Side-chain replacements in a nanobody against ClpS

A protein surface that mixes exposed hydrocarbon with carboxylates poses a chemical problem: a binder has to cover the greasy parts without leaving the charges cut off from water or a polar partner. The largely helical site studied here, on the ATP-dependent Clp protease adaptor ClpS from Planctomycetota, was such a surface. All structures and binding outcomes below were computed, not measured.

Target sequence: MSDNAQKGSQQVDTRTEVAVATAPAPEQVEPRHLPQYRVILHNDDNNTFEHVILTIIQLTTLNETDAVQRTIEAHETGCALLLVTHKERAELYVEQFQSASLTVTIEPVE

Starting nanobody (VHH, 124 residues): QVQLQQSGGGLVQAGGSLRLSCAASGRTFLVFSMGWFRQAPGKEREFVGGIIWYDGRTTYADSVRGRFTISRDDAKATVYLQMNSLKPEDTAVYYCATRSGLEIPRSGERYSIWGQGTQVTVSS

Here is the predicted structure of the unmutated complex.
């Protein structure tokens, strides 16, 4: 009973024999563009550059050169943009970095 | 993680030149600055000079300024110490060292990884 909150937005699967009387649910219209979110690394004085760089490489697709550059930028300016992605992935980045004791925030691109 | 291998020392006459090499291996993208130090018999280790890896900025101790030059080769992950106009007082064991930071401290205690040392002997 606690797990059925998702019924209202579910795509109708036409393989189901349950509801022949209605046309299949309209195909879900995907947005023409998904909202984009910036994923921003913040400087901290508690973590080594090694830890920050290796975490960026582990969690993102940034290569070594870019991870180094972002780490230096965050140190020198206070923050650095890591990447831009859709909201759900950006929120996952926040959680993944927090698990590594690093501070990442997200903001909409608009 | 990072290891430093030195080479290029030896015996040279006063007024001569030598080039020391310090090659980094392992996770070389973690090398941010490289310092050169030297220790003569019976003396404390002293700073010689250093380089910031990503922009090439260098600094030197006053005693070697104008005679020694630090450069790097990114492809080989190697830093060089070119020593010109050598004097007997330059005789020492030379060490390279690296740290994960954006400064070139003149105190060796600020460096975490050290090369094995290279003897330089300058005869008069």
């Amino acid at each position: 009973m606690s797990d059925n909150a998702q019924k209202g937005s579910q795509q109708v699967d036409t393989r189901t024999e349950v509801a022949v009387a209605t046309a299949p649910a309209p195909e879900q219209v995907e947005p023409r563009h998904l909202p984009q979110y910036r994923v921003i690394l913040h400087n901290d004085d508690n973590n080594t550059f090694e830890h920050v760089i290796l975490t960026i490489i582990q969690l993102t697709t940034l290569n070594e050169t870019d991870a180094v550059q972002r780490t230096i930028e965050a140190h020198e300016t206070g923050c650095a943009l890591l990447l831009v992605t859709h909201k759900e992935r950006a929120e996952l980045y926040v959680e993944q970095f927090q698990s590594a004791s690093l501070t990442v925030t997200i903001e909409p691109v608009e | 993680q990072v290891q430093l291998q030195q080479s290029g020392g030896g015996l040279v006459q006063a007024g001569g030149s030598l080039r020391l090499s310090c090659a980094a291996s392992g996770r070389t993208f973690l090398v941010f600055s490289m310092g050169w130090f030297r220790q003569a018999p019976g003396k404390e280790r002293e700073f010689v000079g250093g380089i910031i890896w990503y922009d090439g900025r260098t600094t030197y101790a006053d005693s070697v300024r104008g005679r020694f030059t630090i450069s790097r080769d990114d492809a080989k992950a190697t830093v060089y110490l070119q020593m010109n106009s050598l004097k007997p007082e330059d005789t020492a064991v030379y060490y390279c060292a690296t740290r994960s930071g954006l400064e070139i401290p003149r105190s060796g205690e600020r460096y975490s990884i050290w090369g094995q040392g290279t003897q330089v002997t300058v005869s008069s």

Numbering runs sequentially along each chain and follows no antibody scheme. Each mutant was made from the parent sequence, meaning the best design up to that point, and every replacement was in the binder.

With F29K in place, the target was predicted to be engaged less well than by the parent sequence. In CDR1, F29 had rested against target I53, L54, I57, E64 and V68, whereas the lysine mutant could not be placed reliably. A charge was probably a poor match for this mostly nonpolar patch, and F29 stayed.

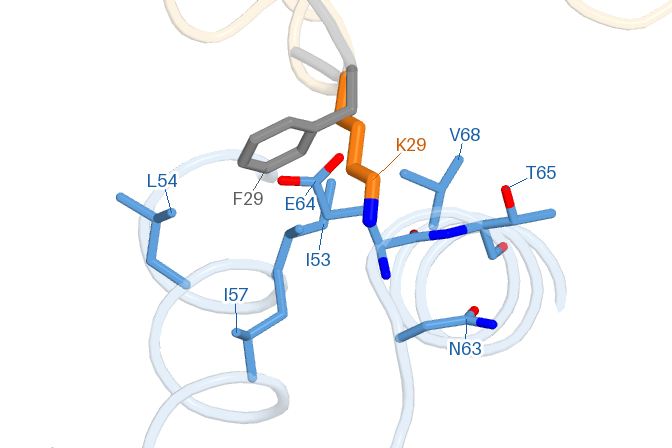
F29K laid onto the parent's pose near target I53, L54, I57, E64 and V68, with the old side chain gray, the new one orange and target residues blue. In every panel, a dashed line is a polar contact in that particular model; the description keeps to bonds found in a majority of the models.

For F32L + D55N + L102P, predicted affinity improved greatly. In CDR1, F32 had touched target F49, I53, V68 and I72, while leucine kept only F49. In CDR3, proline retained the contacts of L102 with target F49 and H75 but gave up I72. Position 55 in CDR2 made no lasting contact in either form. Smaller side chains may have let the loops settle better, though no single replacement could be credited. All three were carried forward.

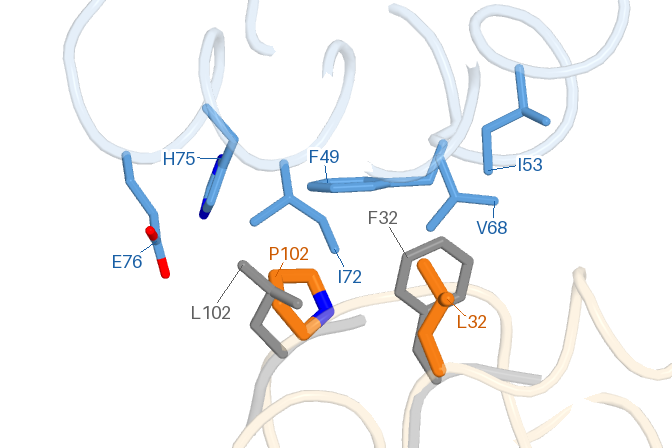
F32L and L102P beside target F49, I53, V68, I72 and H75.

Once the binder acquired Y54H, the modelled complex was far more stable. Like tyrosine, histidine at this CDR2 position lay against target I72 and hydrogen-bonded to E76; elsewhere, binder S100 lost its packing against target E50. These contacts did not explain the gain, although a smaller polar ring may have fitted more comfortably. H54 joined the parent sequence.

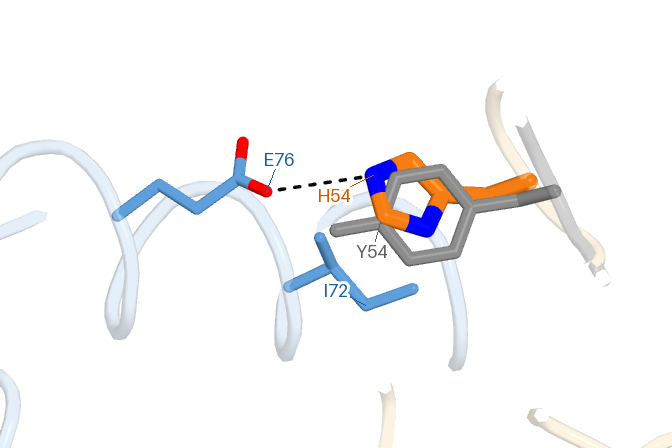
Y54H beside target I72 and E76.

Relative to the parent sequence, F29Q + E103F sharply lowered predicted affinity. F29 had covered the patch around target I53 and V68, while E103 in CDR3 had only grazed target H75. No dependable binding arrangement emerged for the mutant. Loss of the ring at 29 was a plausible cause, but the replacements were not separated, and neither was kept.

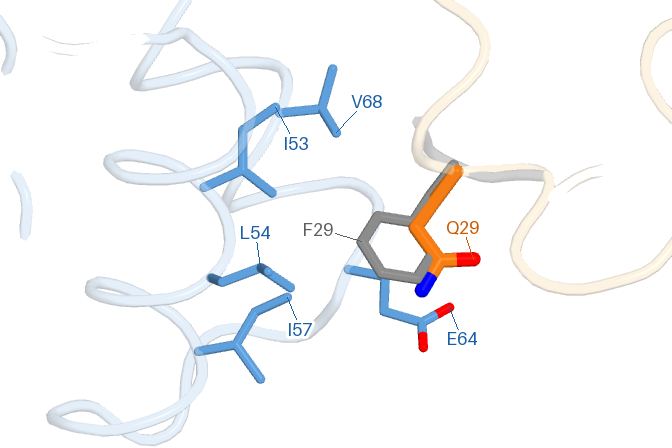
F29Q laid onto the parent's pose near target I53, L54, I57, E64 and V68.

Modelling of M34V + G101E gave improved binding to the target. Position 34 in CDR1 had no persistent target contact before or after. In CDR3, G101 had scarcely reached target F49, whereas glutamate packed against it, and the binder shifted on the site. The glutamate's methylene groups may have supplied surface that glycine lacked, though an indirect effect of V34 was also possible. Both were carried forward.

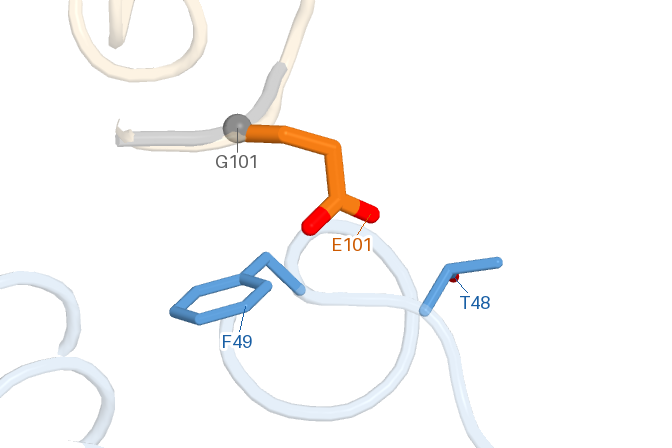
G101E beside target T48 and F49.

The F29L + L32F mutant's predicted grip on the target was far looser than before. In the parent sequence, F29 had occupied its patch around target I53 and L32 had met target F49, but the mutant found no convincing placement. Exchanging the two residues preserved the composition of CDR1, suggesting that the location of the ring mattered more than overall hydrophobicity. The exchange was dropped.

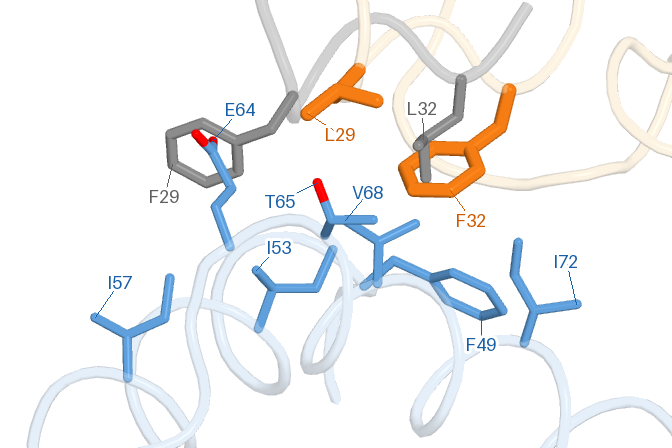
F29L + L32F among target F49, I53, I57, E64, V68 and I72.

With F29L alone in place, the modelled target was engaged far less well than by the parent sequence. Leucine still reached target E64 and V68 but lost I53, L54 and I57. The binder moved, its L30 left target I53, and its R27 formed a salt bridge with target E50. Leucine apparently could not span the patch as the broad phenyl ring had, so F29 remained.

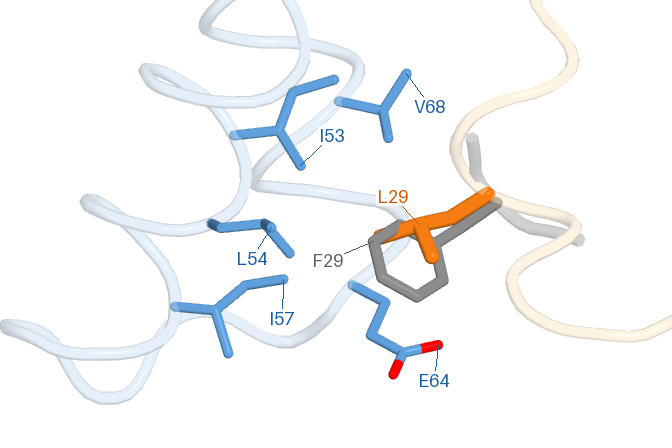
F29L beside target I53, L54, I57, E64 and V68.

For L32M, computed affinity worsened. Leucine had touched only target F49, while methionine also extended to V68 and I72, and binder E101 gained a hydrogen bond to the backbone of target F49. The added contacts did not account for the decline, though ordering a longer, more flexible chain may have carried a cost. L32 was retained.

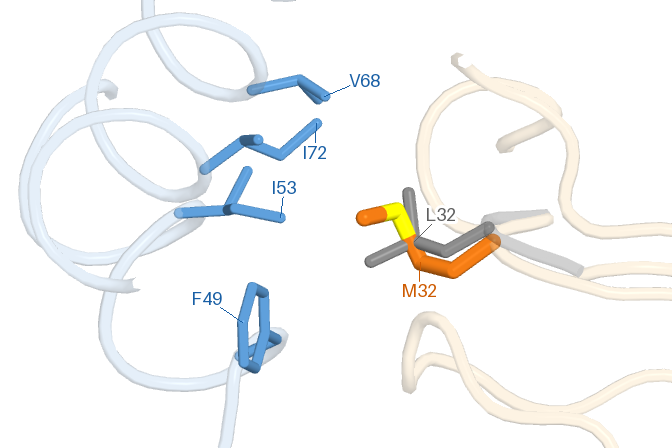
L32M beside target F49, I53, V68 and I72.

When the binder acquired L30I, the complex was predicted to be much less stable. L30 in CDR1 had lain against target E50 and I53, but isoleucine merely brushed E50. Binder R27 gained a salt bridge to target E50 and contact with L54, without making up the loss. Branching next to the backbone probably kept isoleucine from reaching as leucine had, and L30 stayed.

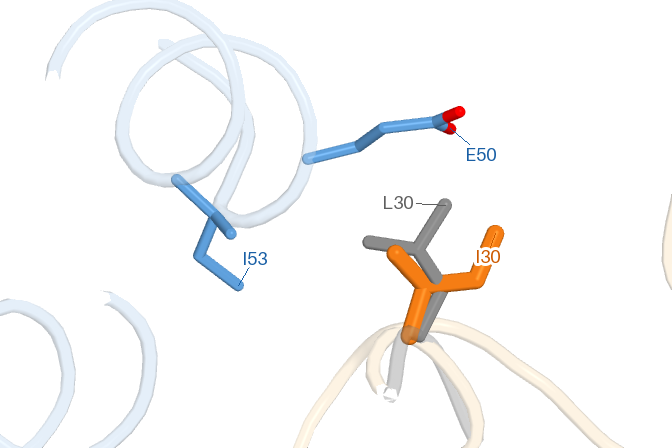
L30I beside target E50 and I53.

With the parent sequence as the baseline, S100N + E101F lowered predicted affinity. In CDR3, S100 had only skimmed target F49 and E50, whereas asparagine hydrogen-bonded to E50. Phenylalanine at 101 kept the contact with target F49 and added S2 and D3 near the target's N terminus. The binder also shifted, which may have offset these new interactions. Neither replacement was adopted.

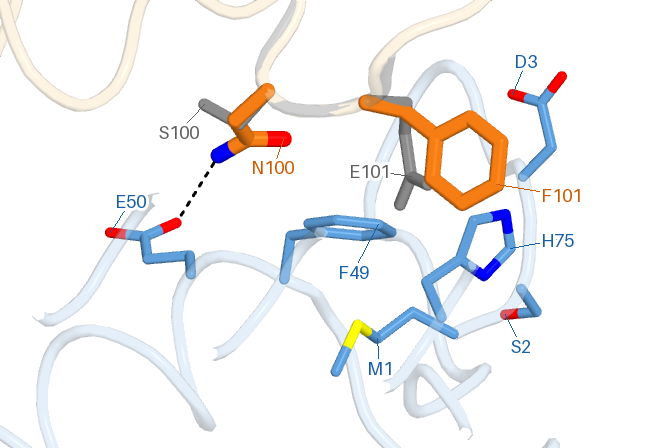
S100N + E101F, with the parent laid onto the new pose, near target S2, D3, F49 and E50.

The prediction for R27M was essentially unaltered binding. R27 in CDR1 had made glancing contact with target E50 and L54, and methionine lightly touched L54 alone. The position seemed peripheral, with its positive charge contributing little. The parent sequence kept R27.

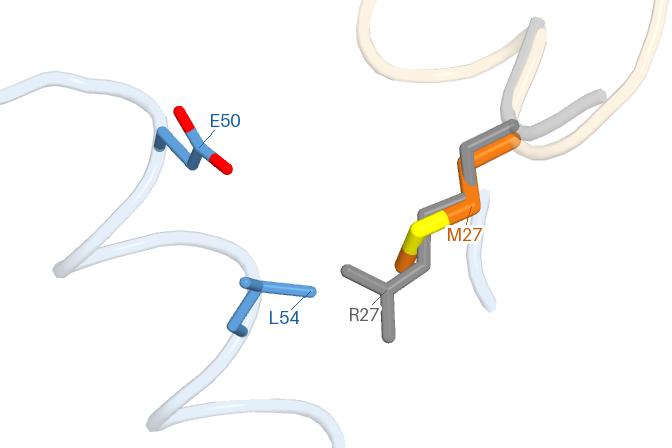
R27M beside target E50 and L54.

The modelled grip of F29Y + H54F + S100I was far looser than that of the parent sequence. Tyrosine at 29 met the same target residues as phenylalanine. F54 stayed on target I72 but could not hydrogen-bond to E76. I100 packed against target F49 and E50, which serine had hardly touched, while binder L30 lost target E50. The missing hydrogen bond, a hydroxyl in a greasy patch or crowding near target E50 could each have contributed. None of the three was kept.

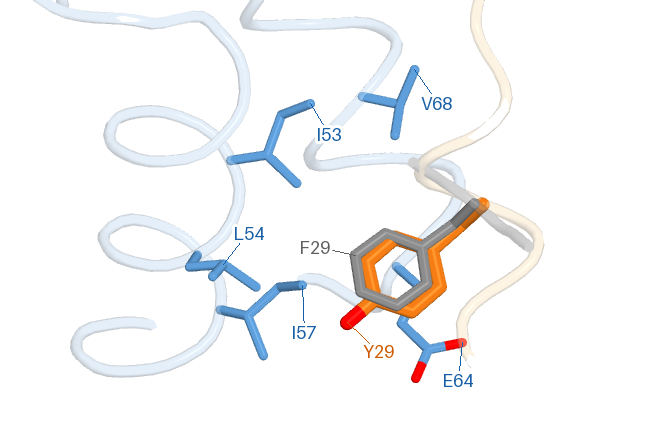
F29Y beside target I53, L54, I57, E64 and V68.

With H54Y + P102L in place, predicted engagement of the target was worse than for the parent sequence. Both restored starting residues. Y54 kept target I72 and the hydrogen bond to E76, and also pressed against E76. P102 had by now contacted only target F49, while leucine added I72 and H75, and binder S100 regained target E50. The compact residues apparently fitted better despite touching less, and H54 and P102 remained.

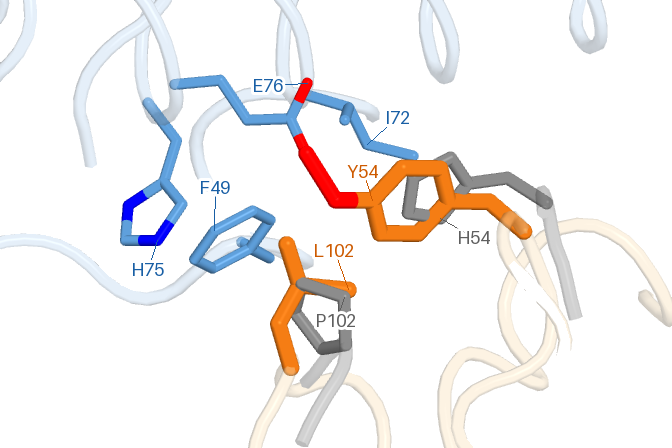
H54Y + P102L beside target F49, I72, H75 and E76.

For F29D + L30V, expected affinity worsened greatly. F29 and L30 had together covered target E50, I53, L54, I57, E64 and V68, and the mutant yielded no trustworthy structure of the complex. Aspartate would have brought a negative charge to a nonpolar patch flanked by glutamates, and valine may have been too short to stand in for leucine. Both were discarded.

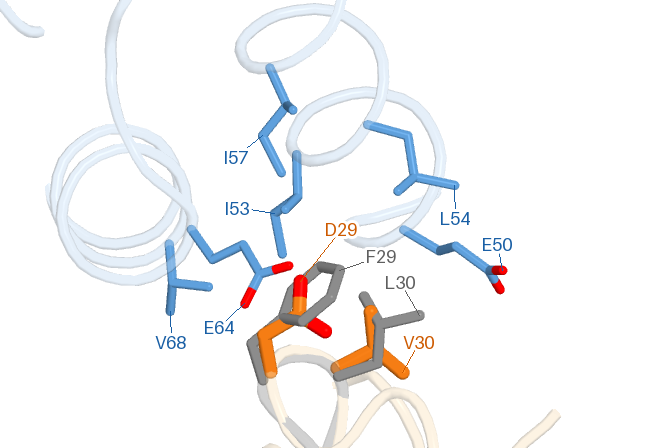
F29D + L30V laid onto the parent's pose near target E50, I53, L54, I57, E64 and V68.

After the binder acquired L30I + E101F, the computed complex was far less stable. I30 held target E50 but lost I53, while F101 kept target F49 and added H75. The binder changed position, and its R27 again paired with target E50 and leaned on L54. Since L30I alone had caused a large predicted loss, it may have been sufficient here too. The parent sequence was unchanged.

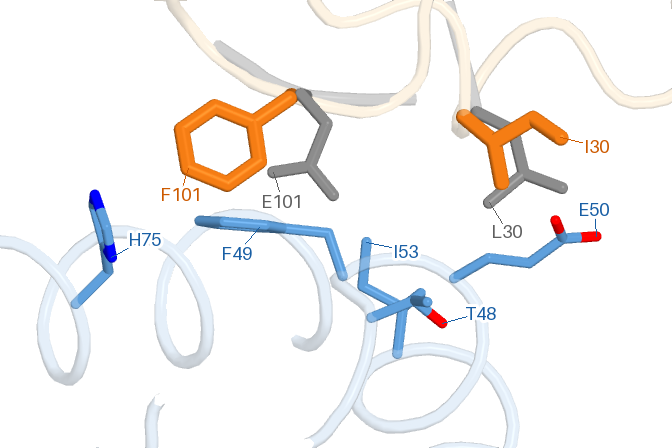
L30I + E101F beside target F49, E50, I53 and H75.

Compared with the parent sequence, R27K + E101L + P102V greatly lowered predicted affinity. E101 and P102 had both rested on target F49, and R27 had sat at the fringe near target E50 and L54. The mutant's position on the target was too uncertain to assign contacts. The earlier tolerance of R27M pointed tentatively to the CDR3 replacements, perhaps through loss of proline's backbone constraint. None was retained.

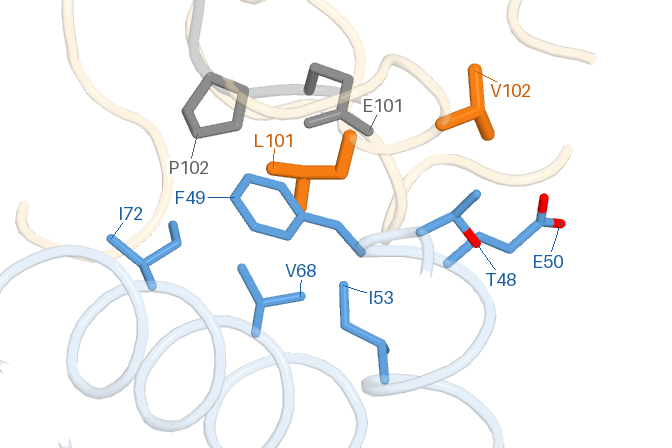
E101L and P102V near target T48, F49, E50, I53, V68 and I72.

Modelling of H54W gave severely impaired binding. Tryptophan lay against target I72 and E76 but lacked the hydrogen bond that histidine had made to E76. The bulky indole probably covered part of the carboxylate without offering it a well-placed donor. H54 stayed.

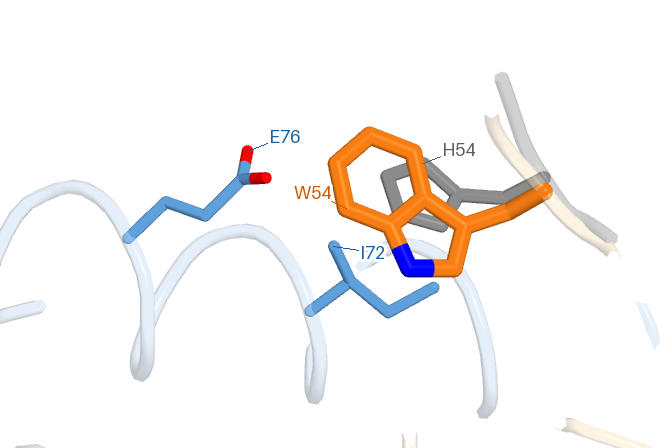
H54W beside target I72 and E76.

The L32K mutant's grip on the target was predicted to be far looser than before. L32 had sat against target F49, and with lysine there was no well-defined binding mode. The cost of taking a charge out of water beside a hydrophobic surface was a likely reason, and L32 was kept.

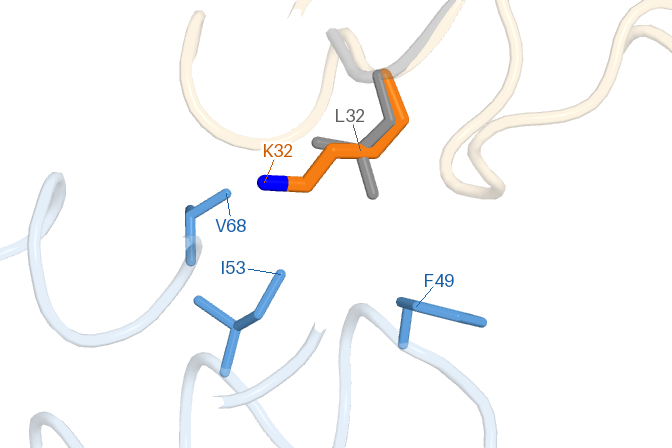
L32K laid onto the parent's pose near target F49, I53 and V68.

The best design overall carried F32L + M34V + Y54H + D55N + G101E + L102P. It was predicted to bind far better than the starting nanobody, and its interface was modelled with confidence.

Final sequence: QVQLQQSGGGLVQAGGSLRLSCAASGRTFLVLSVGWFRQAPGKEREFVGGIIWHNGRTTYADSVRGRFTISRDDAKATVYLQMNSLKPEDTAVYYCATRSEPEIPRSGERYSIWGQGTQVTVSS

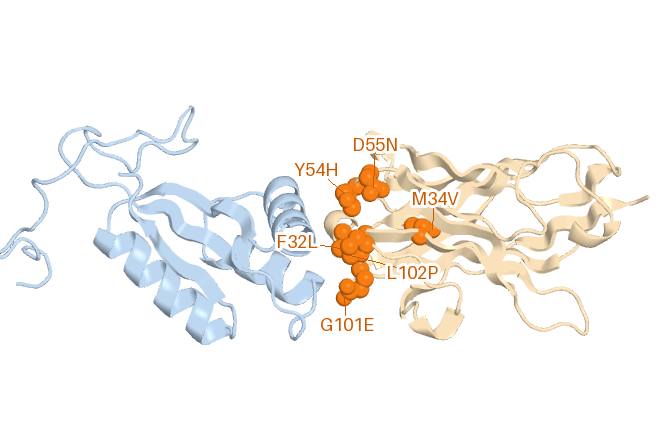
The whole final complex, with the target pale blue, the binder pale orange and side chains that differ from the start as orange spheres.

The predictions favored a binder anchored by phenylalanine at 29, spread across target I53, L54, I57, E64 and V68, with leucine at 30 reaching target E50 and I53. At binder position 54 they favored a small polar ring able to rest on target I72 and hydrogen-bond to E76, with histidine ahead of tyrosine. Around target F49 they favored leucine at 32, glutamate at 101 and proline at 102, although each arrived alongside other replacements. The things to avoid were a charge or a smaller aliphatic chain at 29, branching next to the backbone at 30, a long or charged chain at 32, and a bulky ring at 54 that gave up the hydrogen bond. Extra contacts often accompanied weaker predicted binding, so fit appeared to matter more on this site than the amount of surface touched.